Side-chain substitutions in an antibody Fv modelled against a Bartonella TusA family protein

An aspartate at the end of a β-strand marks this site on the target, a sulfurtransferase TusA family protein from Bartonella. The starting Fv reaches it with both VH and VL, while CDR-H3 lies across the neighbouring sheet. All structures and outcomes described here come from computation, and none has been measured.

Target sequence: MRRLLRRQANHKQRNRSGNYLVVEKSFIYDLCGLKCPLVLLKARKKRHLLPNNITLVILSDDPLAPLDIANYCQHNNYDFKKRLENHIHHLFIIPRQNT

Starting design: VH: QVQLVQSGAEVKKPGSSVKVSCKASGGTLSDSIISWVRQAPGQGLEWMGWINVDTDRTNYAQKFQGRVIITADESSNTAYMELNSLKSEDTAVYYCAKIRQETDIDVPGGLTYILDIWGQGTMVTVSS VL: DIVLTQTPLSLPVSLGDQASISCRSSQSLLDSNGNSPLHWYLQKPGQSPKLLIYKVSNRESGVPDRFSGSGSGTDFTLKISRVEAEDLGVYFCSQGTYGTPITFGAGTKLELK

Modelled complex:
């Protein structure tokens, strides 16, 4: 668990009093080369291991992965974003703060 | 923090093979991409390839395609690099390194491979 | 493969000097966001390389602010505002755009005059 958090990206912002706030952290999980449903199964397992303040970013080249991950997010009350770059889907599983 | 500990130095004859190990401690290799880089004496760094430990997908530099085999064993928390048909010019220090991928959640692009944790290196000497 | 050309290959300095190392890429590293995935490593004598700066200008944790990186596209520079003894060693630039081979510059040896 601690290893998973060390080098992941985070966003810091100063509040009105000048203190730093940790706004968001992410973990990148490269699942390229795998096909669904295995992509979803590994993504779900990883999501359960990560704290609720960490965004999980799935990398996948399977054209079915965006749909599977989107459905998973909807059923589990995660926010979902996606981006296609260099033929790689970037699929963001974002914990909601108010759920 | 994870540390990468490599197997000891080896002396090999031309035509033989070498298999270098890279064991993670203080963490797991699961979810990791492990890269192998070599450095001939007095020379620069040369990327050999990487393995995505979780998927077993590999990517080899063209120069080593057909001679290098990179594997991982999650149960022993160890990655391996095997180089076959050794020649004297393969004399080098061989490093394993963990790749950190960087991307921005709010800004598209920027995915890049960064070698953020390196093993101590393994000297492989190829001589008759 | 993307070729990275470093200049100079050897940089003799006195402690306290400013140092500047250039890295030139054979093709643009500019991504769709206007970022360039160019990284710098320092290999001190007898040690493994260590990450110094990633994505042109981001200092890795624990790297002093006397190190700075700049550049875009094909031309990149690493600067040390005041060289200290612990800064001596070989500096490598590297690129690793996803989907392409990782490549390194030939290295720049920072050494005492």
């Amino acid at each position: 668990m601690r290893r998973l958090l060390r080098r992941q990206a985070n966003h810091k912002q100063r509040n009105r009093s000048g203190n730093y706030l940790v706004v968001e952290k992410s973990f990148i999980y490269d699942l390229c080369g795998l096909k669904c449903p295995l992509v979803l199964l590994k993504a779900r397992k990883k999501r359960h291991l990560l704290p609720n303040n960490i965004t999980l970013v799935i990398l996948s080249d399977d054209p079915l992965a965006p749909l599977d991950i989107a459905n998973y997010c909807q059923h589990n009350n995660y926010d979902f974003k996606k981006r296609l770059e260099n033929h790689i889907h970037h699929l963001f599983i974002i914990p909601r703060q108010n759920t | 923090q994870v540390q990468l500990v490599q197997s000891g130095a080896e002396v090999k004859k031309p035509g033989s093979s070498v298999k270098v190990s890279c064991k993670a401690s203080g963490g797991t290799l699961s979810d990791s991409i492990i890269s192998w880089v070599r450095q001939a004496p007095g020379q620069g760094l040369e990327w050999m390839g990487w393995i995505n430990v979780d998927t077993d997908r590999t990517n080899y530099a063209q120069k080593f395609q057909g001679r290098v085999i990179i594997t991982a064993d999650e149960s022993s928390n160890t990655a391996y690099m095997e180089l076959n048909s050794l020649k004297s010019e393969d004399t080098a220090v061989y490093y394993c390194a963990k790749i950190r991928q960087e991307t921005d959640i709010d800004v598209p692009g920027g995915l890049t491979y960064i070698l953020d944790i390196w093993g101590q290196g393994t000297m492989v000497t190829v001589s008759s | 493969d993307i070729v990275l050309t470093q200049t100079p290959l050897s940089l003799p300095v006195s402690l306290g000097d400013q140092a500047s190392i250039s890295c030139r890429s054979s093709q643009s590293l500019l991504d769709s966001n206007g970022n360039s995935p160019l990284h710098w490593y320092l290999q001190k004598p007898g040690q493994s390389p260590k990450l110094l700066i990633y994505k042109v200008s981001n200092r890795e944790s624990g790297v002093p602010d006397r190190f700075s990186g700049s550049g875009s596209g094909t031309d990149f520079t690493l600067k040390i505002s005041r060289v200290e003894a612990e800064d001596l060693g070989v500096y490598f630039c590297s690129q690793g755009t996803y989907g392409t081979p990782i490549t390194f510059g030939a290295g720049t040896k920072l050494e005492l005059k």

Numbering is sequential along each chain, not by an antibody scheme. Binder residues carry the prefix VH or VL, and residues without a prefix belong to the target.

Round 1 introduces VH Q101P in CDR-H3, and predicted affinity increases. Proline rests against Ile28 as glutamine did, so the benefit may come from stiffening the loop. Nearby, VH Tyr113 takes over a hydrogen bond to Asp30 from VL Tyr98, which now touches Cys32. This variant becomes the current lead.

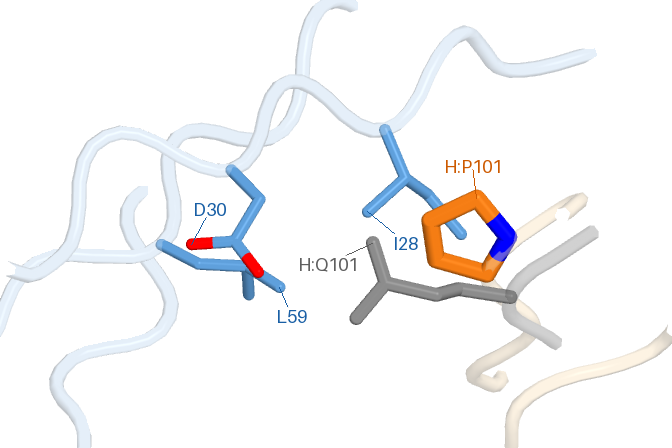
VH Q101P near Ile28, Asp30 and Leu59, with the old side chain gray, the new one orange and target residues blue. In every panel, a dashed line is a polar contact in that particular model; the description keeps to bonds found in a majority of the models.

In round 2, VH D54W ranks far worse than the current lead. The CDR-H2 aspartate lies against Tyr29 and Lys42, forming a hydrogen bond with the first and a salt bridge with the second. The tryptophan variant cannot be placed reliably on the target, plausibly because a bulky, neutral ring cannot replace that carboxylate.

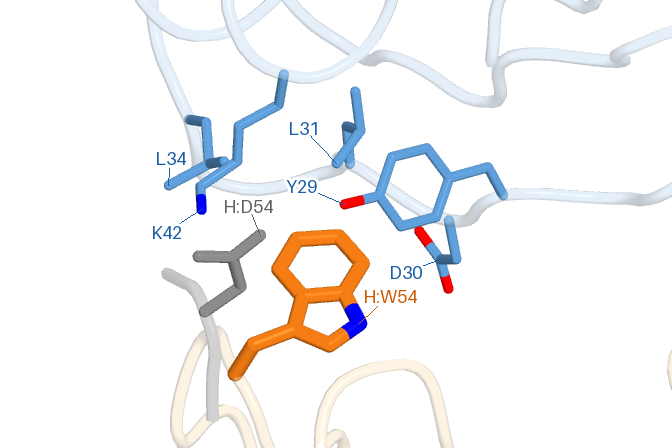
VH D54W with Tyr29, Leu31, Leu34 and Lys42.

VH N52Y, in round 3, scores far below the current lead. Asparagine at this CDR-H2 position hydrogen-bonds to the backbone of Asp30. With tyrosine the binding orientation is uncertain, which suggests that a short polar group suits this close approach to the main chain.

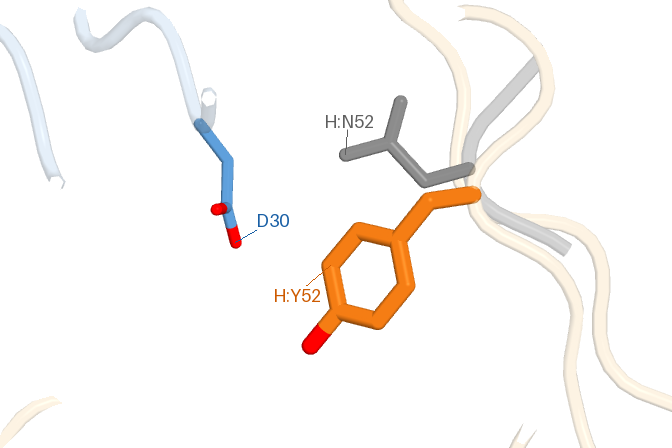
VH N52Y beside Asp30.

Round 4 tests VH T55M, which is expected to reduce affinity. Methionine meets the same Leu31 and Leu34 as threonine, but VH Asp31 and VH Asp54 lose their packing on Tyr29, and the latter also on Lys42. The longer side chain may nudge its neighbours away from the target. The current lead is kept.

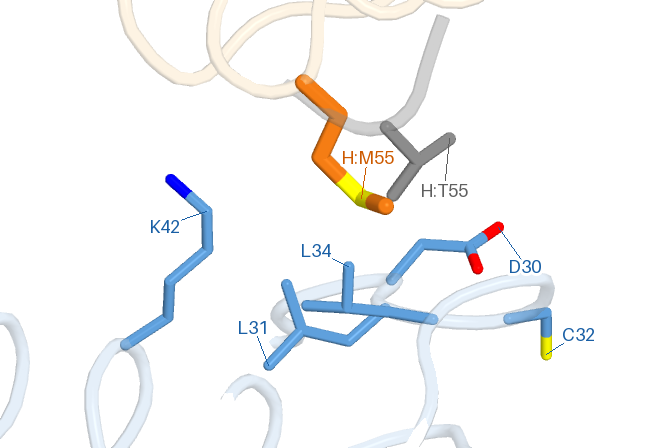
VH T55M with Leu31, Cys32, Leu34 and Lys42.

Round 5 combines VH D104T, G109A and L111E in CDR-H3, and the variant ranks worse. VH Thr104 touches Lys25 in place of a backbone hydrogen bond to Arg83, and VH Ala109 loses the backbone bond that glycine made to Glu85. VH Glu111 leaves Leu59 for Ile28, Val57 and His90, with a hydrogen bond to His90 and a salt bridge to Arg83. The Fv binds in a different orientation, and the loss cannot be assigned to any one substitution. None is retained.

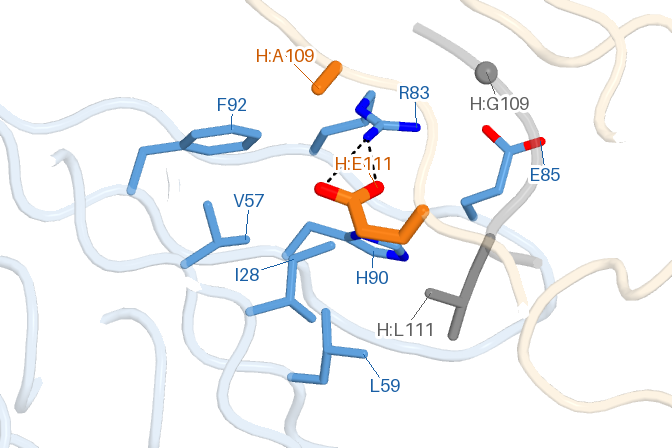
VH L111E and G109A with Ile28, Val57, Leu59, Arg83, Glu85 and His90.

With VH V107Y, VH P108D and VL Y98R in round 6, predicted affinity increases greatly. Where valine only grazed Arg83, VH Tyr107 lies across Ser26, Ile28, Val57, His90 and Phe92 and hydrogen-bonds to His90, a natural fit for an aromatic ring with a polar tip. VH Asp108 exchanges proline's packing on Arg83 for a backbone hydrogen bond. In CDR-L3, VL Arg98 keeps Cys32, leaves Ile88 and forms a salt bridge with Asp30. The Fv shifts, and VH Pro101 pairs with the backbone of Ile28. This round alone cannot divide the credit, and all three substitutions enter the current lead.

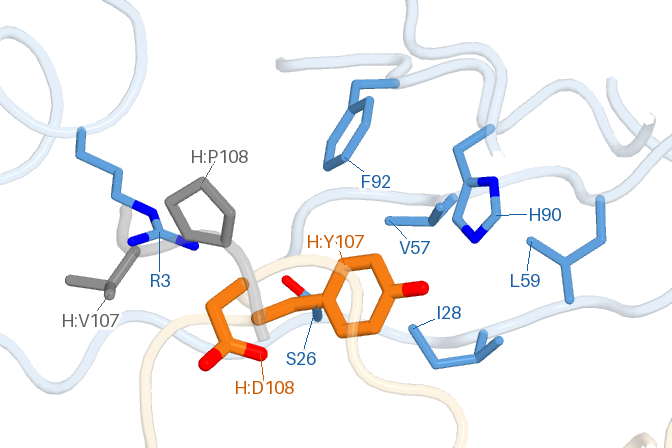
VH V107Y and P108D with Ser26, Ile28, Val57, His90 and Phe92, the old binder laid onto the new pose.

Round 7 makes VH Y107W, and the design scores far below the current lead. Of the tyrosine's partners, tryptophan keeps only Phe92. The Fv moves, and VH Asp106 loses a salt bridge to Arg6. The larger ring apparently cannot settle in the same place on the sheet.

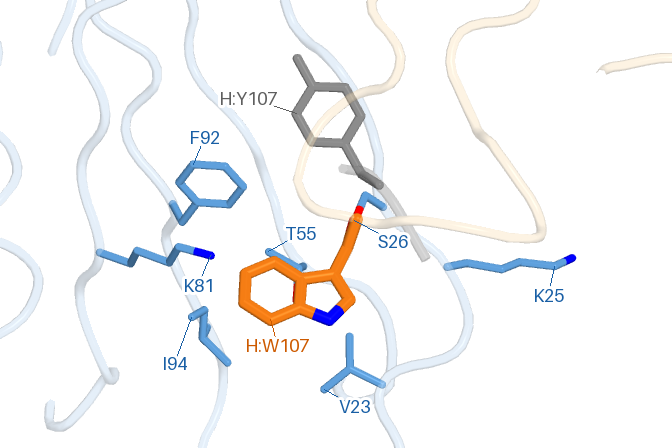
VH Y107W with Val23, Lys25, Ser26 and Phe92.

The reversion VL R98Y in round 8 is expected to reduce affinity sharply. Tyrosine hydrogen-bonds to Asp30 and rests on Leu59 and Ile88, but the salt bridge and the Cys32 contact disappear, as does the VH Asp106 bridge to Arg6. This single substitution shows that the arginine matters in the current lead, probably by complementing the charge of Asp30.

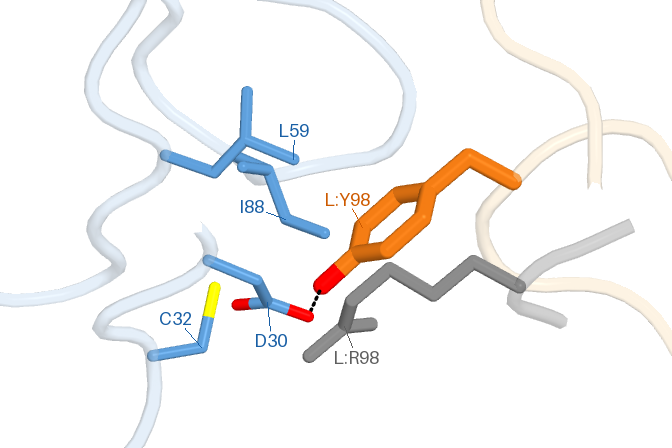
VL R98Y with Asp30, Cys32, Leu59 and Ile88.

In round 9, VH L111V leaves predicted affinity essentially unchanged. Leucine sits against Leu59 and His90, whereas the shorter valine hardly reaches them. That packing therefore seems to contribute little, although small rearrangements elsewhere in CDR-H3 could mask a loss. The current lead keeps leucine.

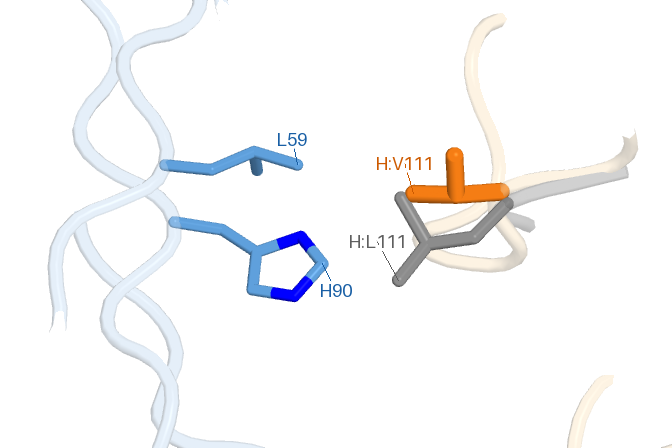
VH L111V with Leu59 and His90.

Round 10 brings together VH N52V, D106E and Y107F, which rank far worse. VH Val52 touches Asp30 but lacks asparagine's hydrogen bond. In the shifted complex, VH Glu106 loses Arg6 and VH Phe107 has no stable partner. The missing tyrosine hydroxyl may matter, but the accompanying substitutions prevent that conclusion.

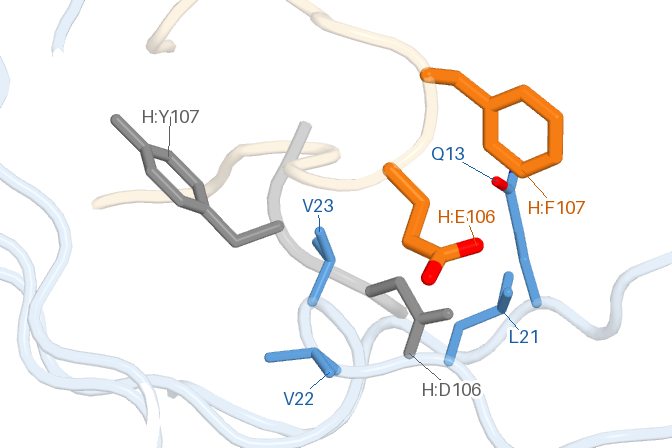
VH Y107F and D106E with Gln13, Leu21, Val22 and Val23, the old binder laid onto the new pose.

Predicted affinity decreases steeply with VH Y107A in round 11. Alanine only brushes Arg83, giving up both the broad contact with the sheet and the hydrogen bond to His90, and the VH Asp106 bridge to Arg6 is also lost. Since both a smaller and a larger side chain fare poorly, tyrosine appears closely matched to this surface.

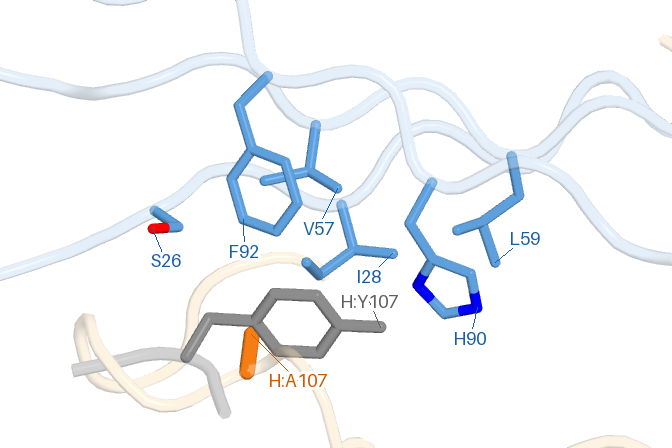
VH Y107A with Ser26, Ile28, Val57, His90 and Phe92.

Round 12 joins VH R57H and Y107N with VL S32I, and the result scores far below the current lead. None of the new side chains holds a lasting contact, so the arginine's packing on Cys32, the tyrosine's hold on the sheet and the serine's faint touch on Glu85 all vanish as the Fv moves. Removing the tyrosine is a likely cause, though it is not isolated here.

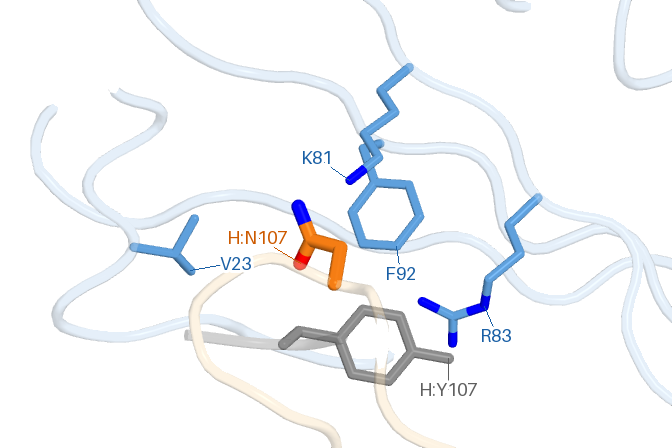
VH Y107N with Val23, Lys81, Arg83 and Phe92, the old binder laid onto the new pose.

VH T103L, Y107V and D108P, in round 13, rank about level with the current lead. VH Val107 leaves the tyrosine's site and makes a backbone hydrogen bond to Arg83, against which VH Pro108 now rests. VH Leu103 gives up threonine's backbone pairing with Ser26 but covers Ile28 and Phe92, and VH Ile105 also reaches Phe92. The shifted loop may thus compensate by covering the same hydrophobic patch from other positions. The current lead stays in place.

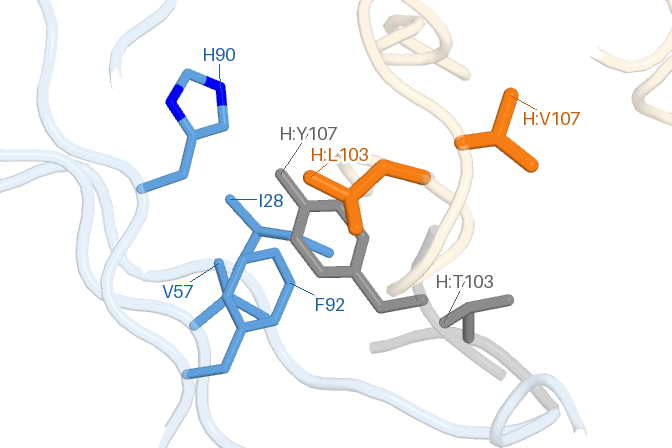
VH Y107V and T103L with Ile28, Val57, His90 and Phe92, the old binder laid onto the new pose.

In round 14, VH S30R, D106P and Y107N together are expected to reduce affinity greatly. In CDR-H1, arginine replaces a non-contacting serine and brings positive charge close to Lys45. VH Pro106 trades the Arg6 salt bridge for a backbone bond to Arg83, which VH Asn107 scarcely touches. The Fv shifts and VH Pro101 loses its backbone pairing with Ile28. Charge repulsion and lost sheet contacts could both contribute.

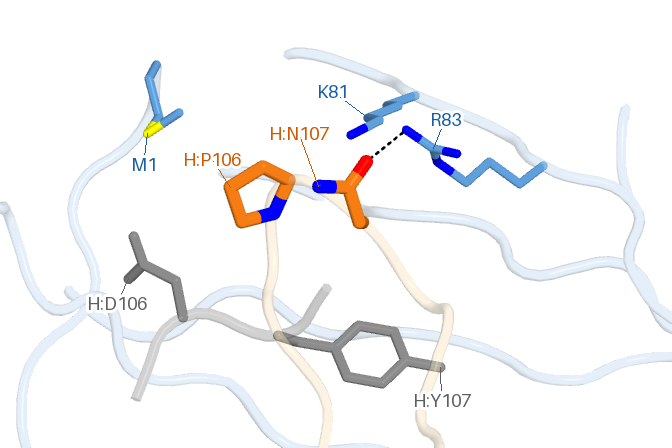
VH Y107N and D106P with Met1, Lys81 and Arg83, the old binder laid onto the new pose.

Round 15 tests VH S30D, which scores about the same as the current lead. Neither serine nor aspartate engages the target consistently, so the added charge appears to find no partner, even though the Fv shifts. The substitution is not adopted.

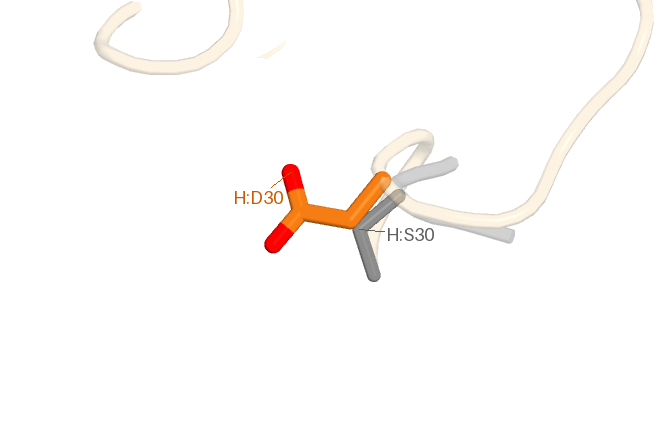
VH S30D, with no target residue close enough to be drawn.

The best design overall is that of round 6, carrying VH Q101P, V107Y and P108D and VL Y98R. It ranks far better than the starting design, and its interface is predicted with moderate confidence.

Final design: VH: QVQLVQSGAEVKKPGSSVKVSCKASGGTLSDSIISWVRQAPGQGLEWMGWINVDTDRTNYAQKFQGRVIITADESSNTAYMELNSLKSEDTAVYYCAKIRPETDIDYDGGLTYILDIWGQGTMVTVSS VL: DIVLTQTPLSLPVSLGDQASISCRSSQSLLDSNGNSPLHWYLQKPGQSPKLLIYKVSNRESGVPDRFSGSGSGTDFTLKISRVEAEDLGVYFCSQGTRGTPITFGAGTKLELK

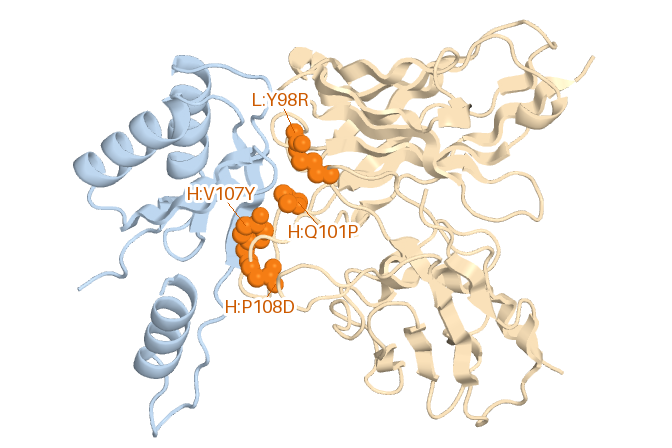
The whole final complex, with the target pale blue, the binder pale orange and side chains that differ from the start as orange spheres.

For this target, the predictions favor covering the sheet surface around Ile28, Val57, His90 and Phe92, preferably with tyrosine at VH 107, although leucine at VH 103 in a rearranged loop does about as well. They also favor arginine at VL 98 opposite Asp30. Proline suits VH 101, where CDR-H3 runs along the strand from Ser26 to Ile28, while the value of VH Asp108 by itself is untested. CDR-H2 is best kept compact and polar, with VH Asn52 at the Asp30 backbone, VH Asp54 at Tyr29 and Lys42, and VH Thr55 against Leu31 and Leu34. VH 111 tolerates valine, and VH 30 aspartate. The changes to avoid are bulky side chains at VH 52, 54 and 55, loss of the positive charge at VL 98, and replacement of VH Tyr107 without other cover for the sheet.